# Designing a nanobody against the toxin TscT

An aspartate on one helix of TscT, a Staphylococcus type II toxin-antitoxin system toxin, places a negative charge beside a patch of nonpolar side chains. The starting nanobody lays its CDR3 loop across both, while its framework meets the target near each end of the chain.

Target sequence: MNFEMDNLIVAFKVLKGNFEDLKEVQGWFDDENLPYEDHYTMTKDEALSYACGYHEHRIHSKQMFDLLRLYVSDFEKLIEDFKELEKALSDESLTTESDNA

Starting nanobody: QVQLVESGGGMVQPGGSLRLSCAASGFDFSDYPMSWVRRAPGKGPEWVSTISRSGGSTYYADSVKGRFTISRDNAKNTLYLQMNSLKPEDTALYYCARVSVLPSGIAYFSYWGQGTQVTVSS

Co-folded model of the target and the binder:
């Protein structure tokens, strides 16, 4: 309806896109690095290959978690901005009724 | 409560100058980048200019670059737009807008003033 609400909705849509990108990257990571089903017994060669990648996997996991934390912070800020806008619109409505009376 | 109140609009002839002001209250002005956005009759909003929190970085739409200067005084909680060499196509309602920047760097206009009318008539 108004510019502030429309802009807020667009900001939420951009954030949703960032979460979708994060989900896609995590899916790719799982496909590349977690190929075995539950309780699968690795061969010796498979275990050594997996172990060689462990350091890089820890870095990736940390980076994904840091991004998730960041996007959750974005969401919290947007909720704060929404509450601020909701209060302003409520106050405007009351002021308009008072002026008419 | 967040308030943005624009002033300084009016009628000028082509080639003239105007200085717009926007008084901010209800929030910590120095924490937010600020923008000017204008709306010409029958058109949607058009971004004009943005200034960083400190005033150290300024950005302009191509249509106003070299003619308009954005500035701010954080001690007075006031945003300014100096408009020189005005053209009929600059005729619009000019809004002061607060920019919210999310932790990730996503930015959007979280508040707008009521606007001040600028009319450039030949």
């Amino acid at each position: 309806m108004n510019f502030e609400m429309d802009n807020l909705i667009v900001a939420f849509k951009v954030l949703k896109g960032n979460f979708e990108d994060l989900k896609e990257v995590q899916g790719w990571f799982d496909d590349e690095n977690l190929p075995y089903e539950d309780h699968y017994t690795m061969t010796k060669d498979e275990a050594l290959s997996y172990a060689c990648g462990y350091h890089e996997h820890r870095i990736h996991s940390k980076q994904m978690f840091d991004l998730l934390r960041l996007y959750v912070s974005d969401f919290e800020k947007l909720i704060e901005d929404f509450k601020e806008l909701e209060k302003a619109l409520s106050d405007e409505s009351l002021t308009t009724e008072s002026d008419n009376a | 409560q967040v308030q943005l109140v624009e002033s300084g609009g009016g009628m000028v002839q082509p080639g003239g100058s105007l200085r717009l002001s926007c008084a901010a209250s209800g929030f910590d002005f120095s924490d937010y980048p600020m923008s000017w956005v204008r709306r010409a009759p029958g058109k949607g909003p058009e971004w004009v200019s943005t200034i960083s929190r400190s005033g150290g970085s300024t950005y302009y739409a191509d249509s106003v670059k070299g003619r308009f200067t954005i500035s701010r005084d954080n001690a007075k909680n006031t945003l300014y737009l100096q408009m020189n060499s005005l053209k009929p196509e600059d005729t619009a309602l000019y809004y002061c807008a607060r920019v919210s920047v999310l932790p990730s760097g996503i930015a959007y206009f979280s508040y707008w003033g009521q606007g001040t009318q600028v009319t450039v008539s030949s």

Numbering is sequential along each chain and follows no antibody scheme. The aspartate is target Asp74, and the patch includes Leu8, Ala11, Val14 and Leu78. All structures and shifts in binding are computed predictions, unconfirmed by measurement. Each mutant is made from, and compared with, the best design so far, called the baseline.

1. P103E+S104M changes neighboring CDR3 residues. Pro103 rests against target Ser73 and Asp74, while Ser104 touches target Leu70 and Tyr71 and hydrogen-bonds to Asp74 through both backbone and side chain. Predicted binding is greatly reduced, and no reliable pose emerges. Methionine lacks the hydroxyl, and glutamate may repel Asp74, so either change could be responsible.

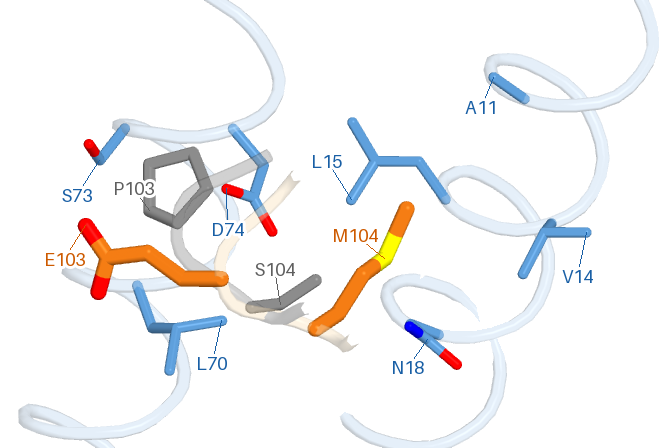
P103E+S104M near target Leu70, Ser73 and Asp74, with old side chains gray, new ones orange and target residues blue. These views use one predicted model apiece and draw its polar contacts as dashes; the discussion ignores those that don't recur across predictions.

2. F109D+Y111L alters the end of CDR3. The backbone of Phe109 hydrogen-bonds to target Asn7, while Tyr111 lies against target Glu84 and Ala88 and bonds to the Glu84 backbone. The pair is predicted to be advantageous and is carried forward. Asp109 keeps the backbone bond, whereas Leu111 gives up the tyrosine's contacts and only grazes target Glu4. The contacts do not explain the gain.

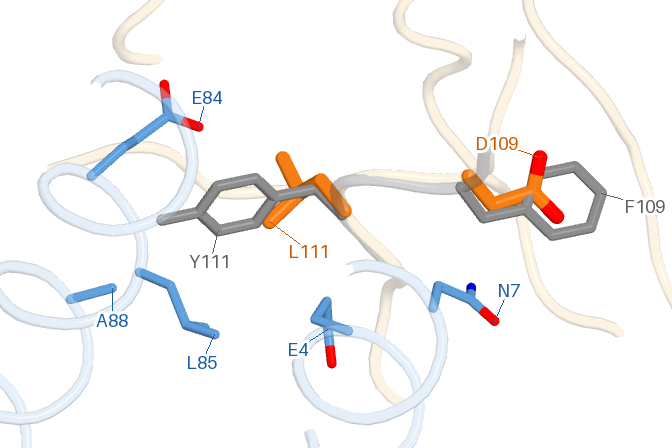
F109D+Y111L with target Glu4, Asn7, Glu84 and Ala88.

3. S100T+L111Y adds a methyl group to Ser100, which hydrogen-bonds to target Asp81, and returns tyrosine in place of the leucine brushing target Glu4. This mutant underperforms badly in silico and cannot be placed with confidence. Branching at position 100 may crowd the loop, or the tyrosine may undo the previous gain.

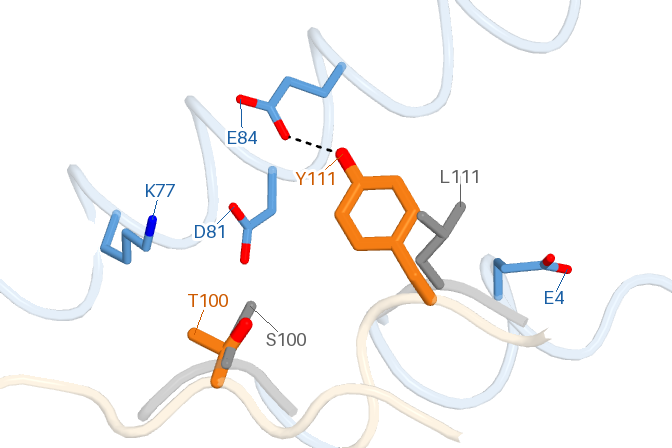
S100T+L111Y beside target Glu4, Lys77, Asp81 and Glu84.

4. S104Y+I106H introduces rings at Ser104, the partner of target Asp74, and at Ile106, which contacts target Val14. The changes are predicted to destabilize the complex severely, leaving no dependable contacts to inspect. Tyrosine is probably too large for the serine's place, and the more polar histidine may be a poor match for valine.

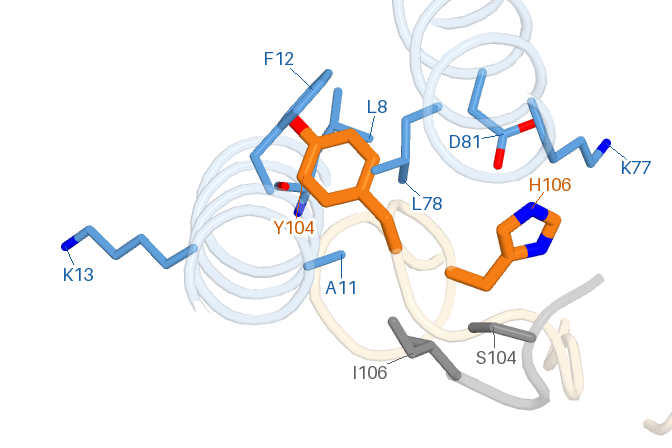
S104Y+I106H laid onto the earlier design's pose, with target Leu8, Ala11, Phe12 and Leu78.

5. S54D+S104T combines a change at CDR2 Ser54, which has no consistent target contact, with one at Ser104, beside target Leu70, Tyr71 and Asp74. Predicted binding is sharply reduced, and the pose is uncertain. Threonine retains a hydroxyl, so the cause is not obvious. Its extra methyl may matter, as may adding negative charge to a binder facing an acidic site.

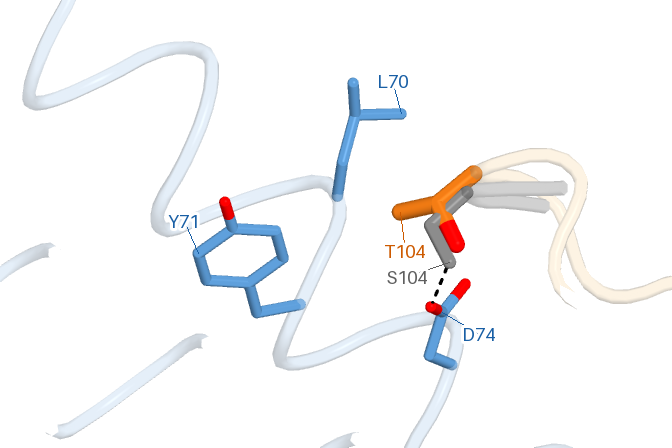
S104T among target Leu70, Tyr71 and Asp74.

6. L102T+D109Y replaces Leu102, which lies across target Asp74, Lys77 and Leu78, and Asp109, whose backbone bonds to target Asn7. The combination is predicted to boost binding and becomes the baseline. Thr102 hydrogen-bonds to Asp74 while still touching Leu78, and Tyr109 adds packing against Asn7. Elsewhere, binder Pro45, Pro103 and Ile106 gain contact with target Phe3, Lys77 and Ala11, respectively. Binder Ser100 and Trp112 lose their bonds to Asp81 and Glu4, and Tyr108 leaves Asn7. The new interactions plausibly outweigh these losses, though neither change can be credited alone.

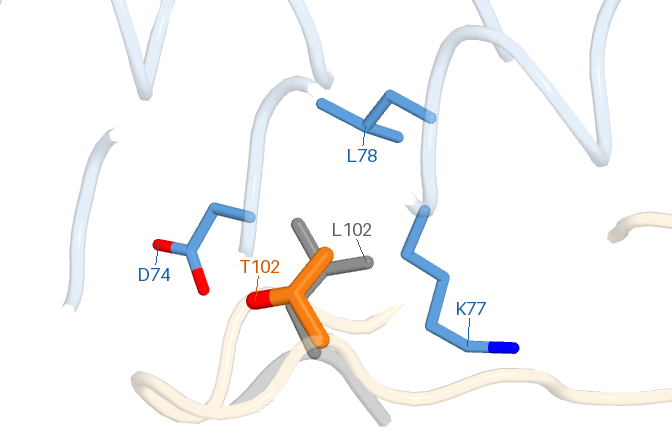
L102T against target Asp74, Lys77 and Leu78.

7. Y109Q+S110R exchanges Tyr109, which sits against target Asn7, and Ser110, which touches target Asp81. The result is predicted to be highly damaging. Gln109 keeps only the backbone bond. Arg110 forms salt bridges with target Asp81 and Glu84, but binder Arg98 loses its own bridge to Glu84, and framework Tyr95 and Gln114 lose contact with target Phe3 and Glu92. The new charge pairs appear to come at the expense of established contacts.

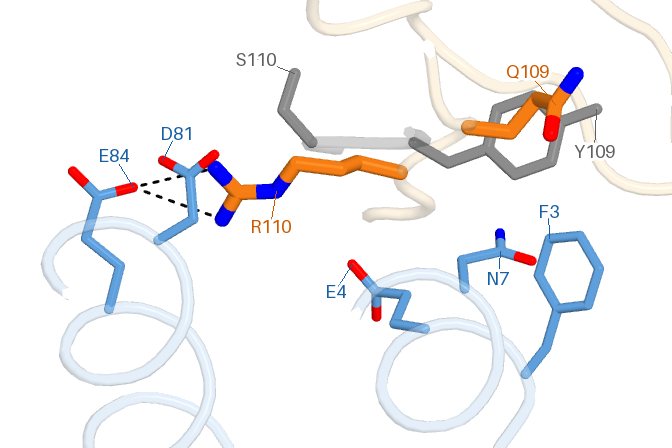
Y109Q+S110R near target Asn7, Asp81 and Glu84, with the old binder laid onto the new pose.

8. T102L+Y109F makes nonpolar both Thr102, bonded to target Asp74, and Tyr109, packed against target Asn7. These changes are predicted to diminish binding greatly. Leu102 touches target Asp74, Lys77 and Leu78 without a hydrogen bond, and Phe109 retains just its backbone bond. Binder Ser100 regains its bond to Asp81, but Pro103 and Ile106 part from target Lys77 and Ala11. This suggests that at least one of the removed hydroxyls is valuable.

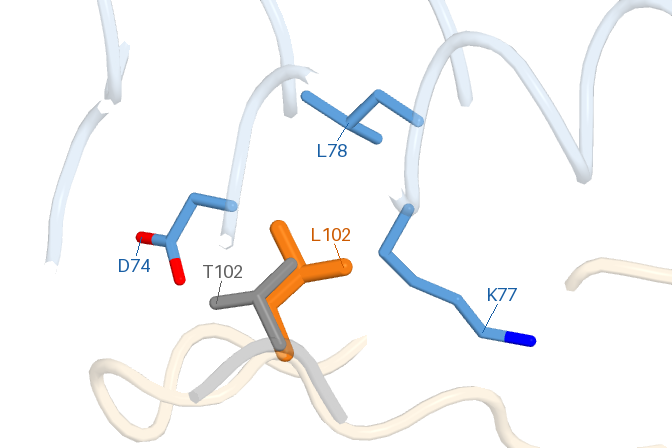
T102L with target Asp74, Lys77 and Leu78.

9. S104A+I106V trims Ser104, which bonds to target Asp74, and Ile106, which now meets target Ala11, Val14 and Leu15. Predicted binding is much reduced, with no trustworthy bound arrangement. Alanine cannot supply the side-chain hydrogen bond, and valine may reach less of the nonpolar patch, so even these small deletions could loosen the loop.

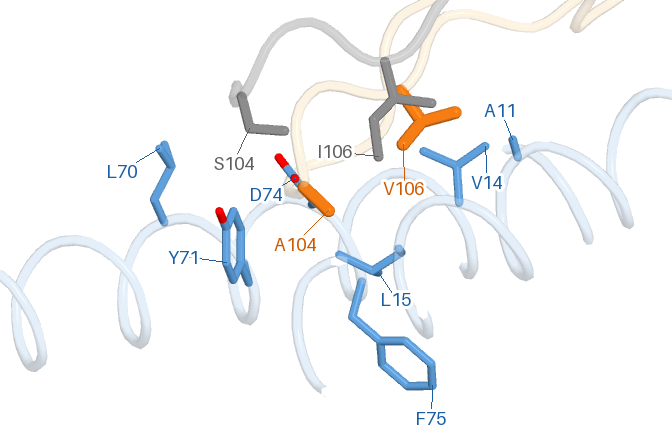
S104A+I106V laid onto the earlier design's pose, with target Ala11, Val14, Leu15 and Asp74.

10. T102M+Y108F alters Thr102, at target Asp74 and Leu78, and Tyr108, which nestles among target Leu8, Ala11 and Leu78 and hydrogen-bonds to Asp81. In silico, the mutant underperforms by a wide margin, and its position on the target is unresolved. Each change removes a hydroxyl directed at an aspartate, for which nonpolar packing probably cannot compensate.

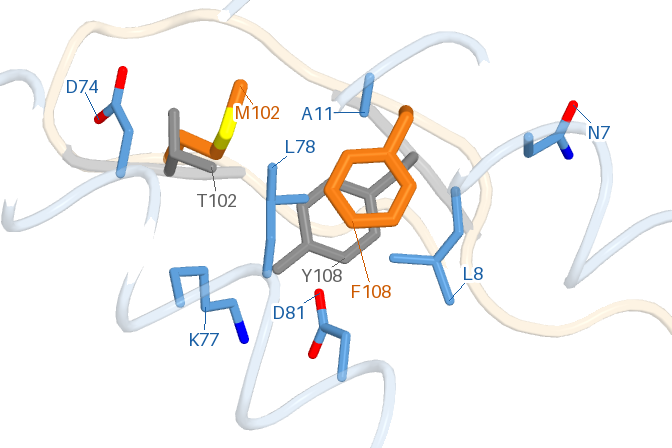
T102M+Y108F among target Leu8, Ala11, Asp74, Leu78 and Asp81.

11. T102F+I106T puts an aromatic ring where Thr102 bonds to target Asp74, and a hydroxyl where Ile106 covers target Ala11, Val14 and Leu15. The pair is predicted to destabilize the complex strongly, and no convincing pose is found. A likely reason is mismatched polarity, with a nonpolar group offered to a charge and a polar one to a hydrophobic surface.

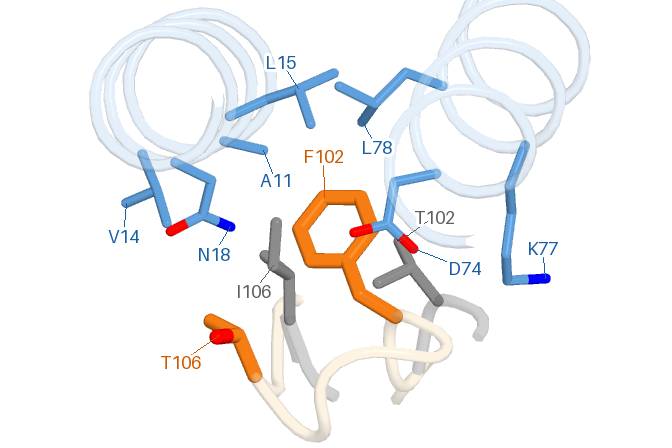
T102F+I106T near target Ala11, Val14, Leu15, Asp74 and Leu78.

12. T102N+I106M keeps position 102 polar, where threonine meets target Asp74, and position 106 nonpolar, where isoleucine meets the patch around target Val14. Predicted binding is heavily reduced, and the contacts cannot be assigned reliably. Matching polarity is apparently not enough. Both original residues branch at the beta carbon, which may give a fit that longer, more flexible side chains lack.

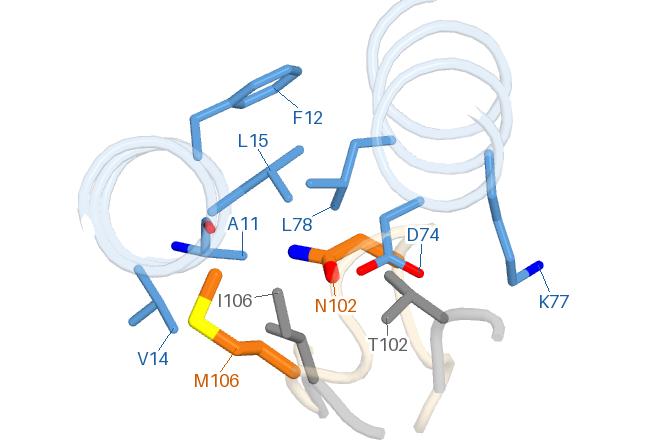
T102N+I106M laid onto the earlier design's pose, with target Ala11, Val14, Leu15 and Asp74.

13. R98N+S104T replaces Arg98, the salt-bridge partner of target Glu84, and Ser104, bonded to target Asp74. The mutant underperforms in silico, though less severely than the preceding one. Thr104 preserves the serine's hydrogen bonds and packing, while Asn98 makes no lasting contact and binder Pro103 loses target Lys77. The missing salt bridge is a plausible cause, but S104T also appears in mutant 5 and may carry its own cost.

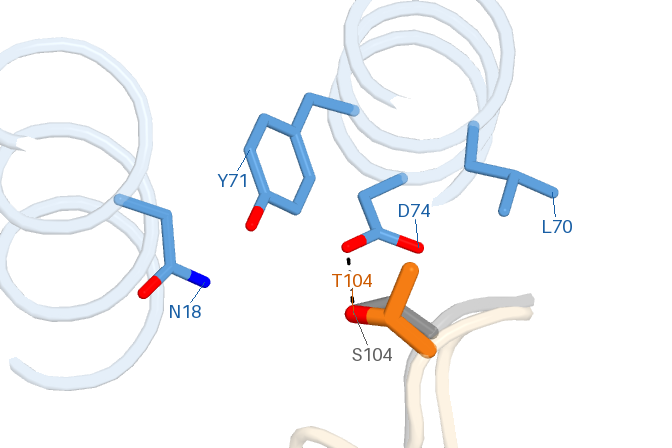
S104T beside target Asn18, Leu70, Tyr71 and Asp74.

14. S100H+T102L enlarges Ser100, now only lightly touching target Lys77 and Asp81, and Thr102, which bonds to target Asp74. Together they are predicted to be very damaging, and the nanobody finds no well-defined placement. Leucine cannot make the threonine's hydrogen bond, as mutant 8 shows, and histidine may need more room than position 100 offers.

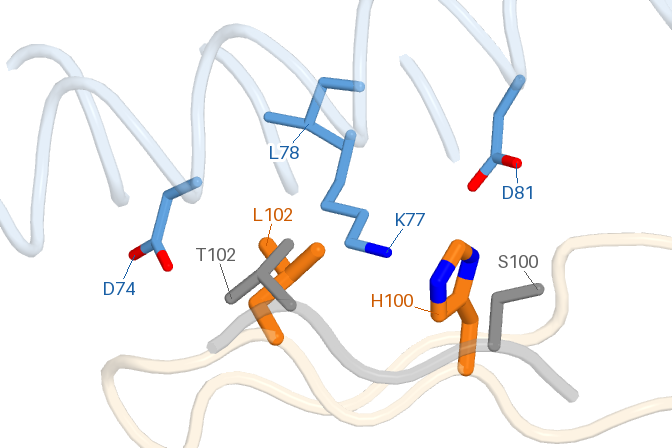
S100H+T102L with target Asp74, Lys77, Leu78 and Asp81.

15. Y109Q+S110W changes Tyr109, against target Asn7, and Ser110, against target Asp81. This is predicted to diminish binding steeply. Gln109 keeps its backbone bond and reaches target Phe3, while Trp110 spreads over target Glu4, Asp81 and Leu85. Yet binder Tyr95, Arg98 and Gln114 lose the same contacts as in mutant 7. Bulk at position 110 may shift the nanobody, although the shared Y109Q could equally explain both results.

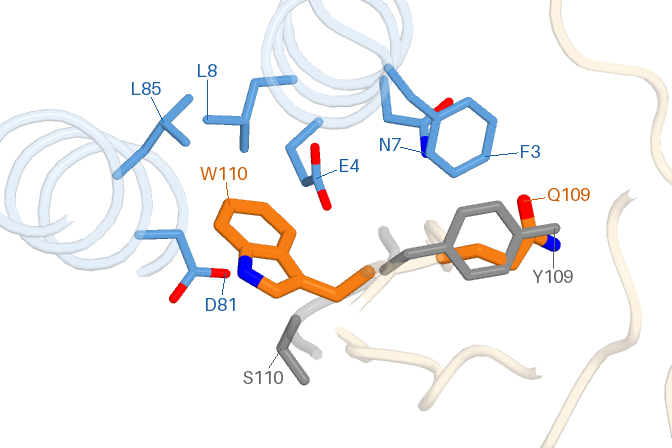
Y109Q+S110W near target Phe3, Glu4, Asn7, Asp81 and Leu85, with the old binder laid onto the new pose.

16. R98M+T102D neutralizes Arg98, paired with target Glu84, and places an acid at Thr102, the partner of target Asp74. Predicted binding is greatly reduced, with no credible pose. Methionine cannot form the salt bridge, and an aspartate facing Asp74 probably turns attraction into repulsion.

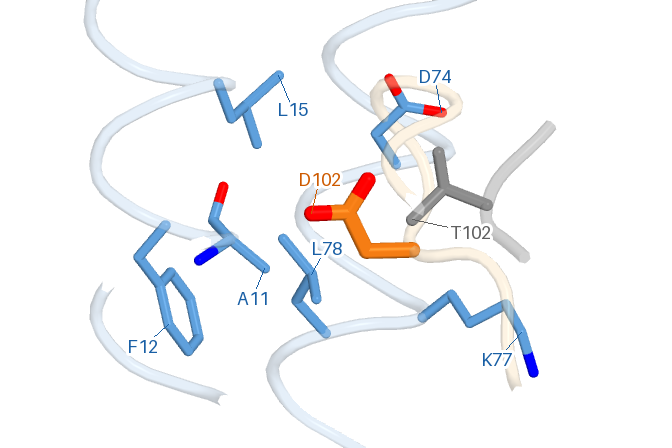
T102D laid onto the earlier design's pose, with target Asp74, Lys77 and Leu78.

The best design overall is mutant 6, which differs from the start by L102T+F109Y+Y111L. Its predicted binding is greatly improved over the starting nanobody, and its interface is modelled with moderate confidence.

Final nanobody: QVQLVESGGGMVQPGGSLRLSCAASGFDFSDYPMSWVRRAPGKGPEWVSTISRSGGSTYYADSVKGRFTISRDNAKNTLYLQMNSLKPEDTALYYCARVSVTPSGIAYYSLWGQGTQVTVSS

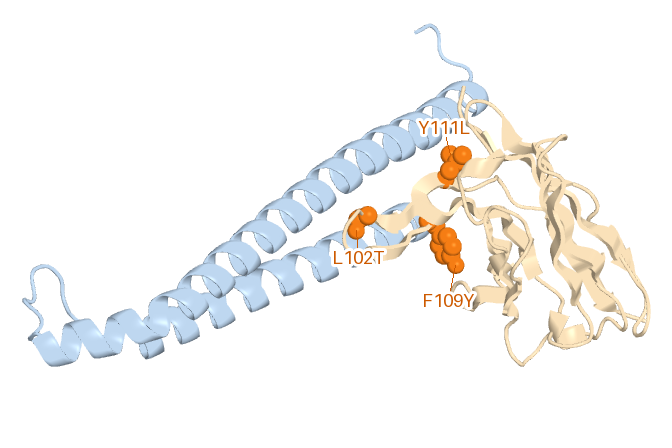
The final complex, with the target pale blue, the binder pale orange and side chains that differ from the start as orange spheres.

Against TscT, the predictions favor a CDR3 that offers hydroxyls to the target's aspartates and nonpolar surface to the patch beside them. Compact Thr102 and Ser104 hydrogen-bond to target Asp74, with Pro103 packed between them. Branched Ile106 covers target Ala11, Val14 and Leu15. Tyr108 does both jobs, setting its ring against target Leu8, Ala11 and Leu78 while bonding to Asp81. Arg98 supplies a positive charge for target Glu84, Tyr109 engages target Asn7, and framework Arg39, Pro45, Tyr95 and Trp112 gather around target Phe3. Leucine at binder position 111 belongs to the favored design, though its contacts do not show why.

The predictions disfavor enlarging binder Ser100 or Ser110, resizing Ser104, replacing Ile106, removing the charge of Arg98 or the hydroxyl of Tyr108, and making position 102 nonpolar, longer or acidic. Because the changes come in pairs, each of these cautions is an inference. Overall, the models prefer closely fitting side chains that preserve the existing interface to large ones that gain contacts locally while others are lost.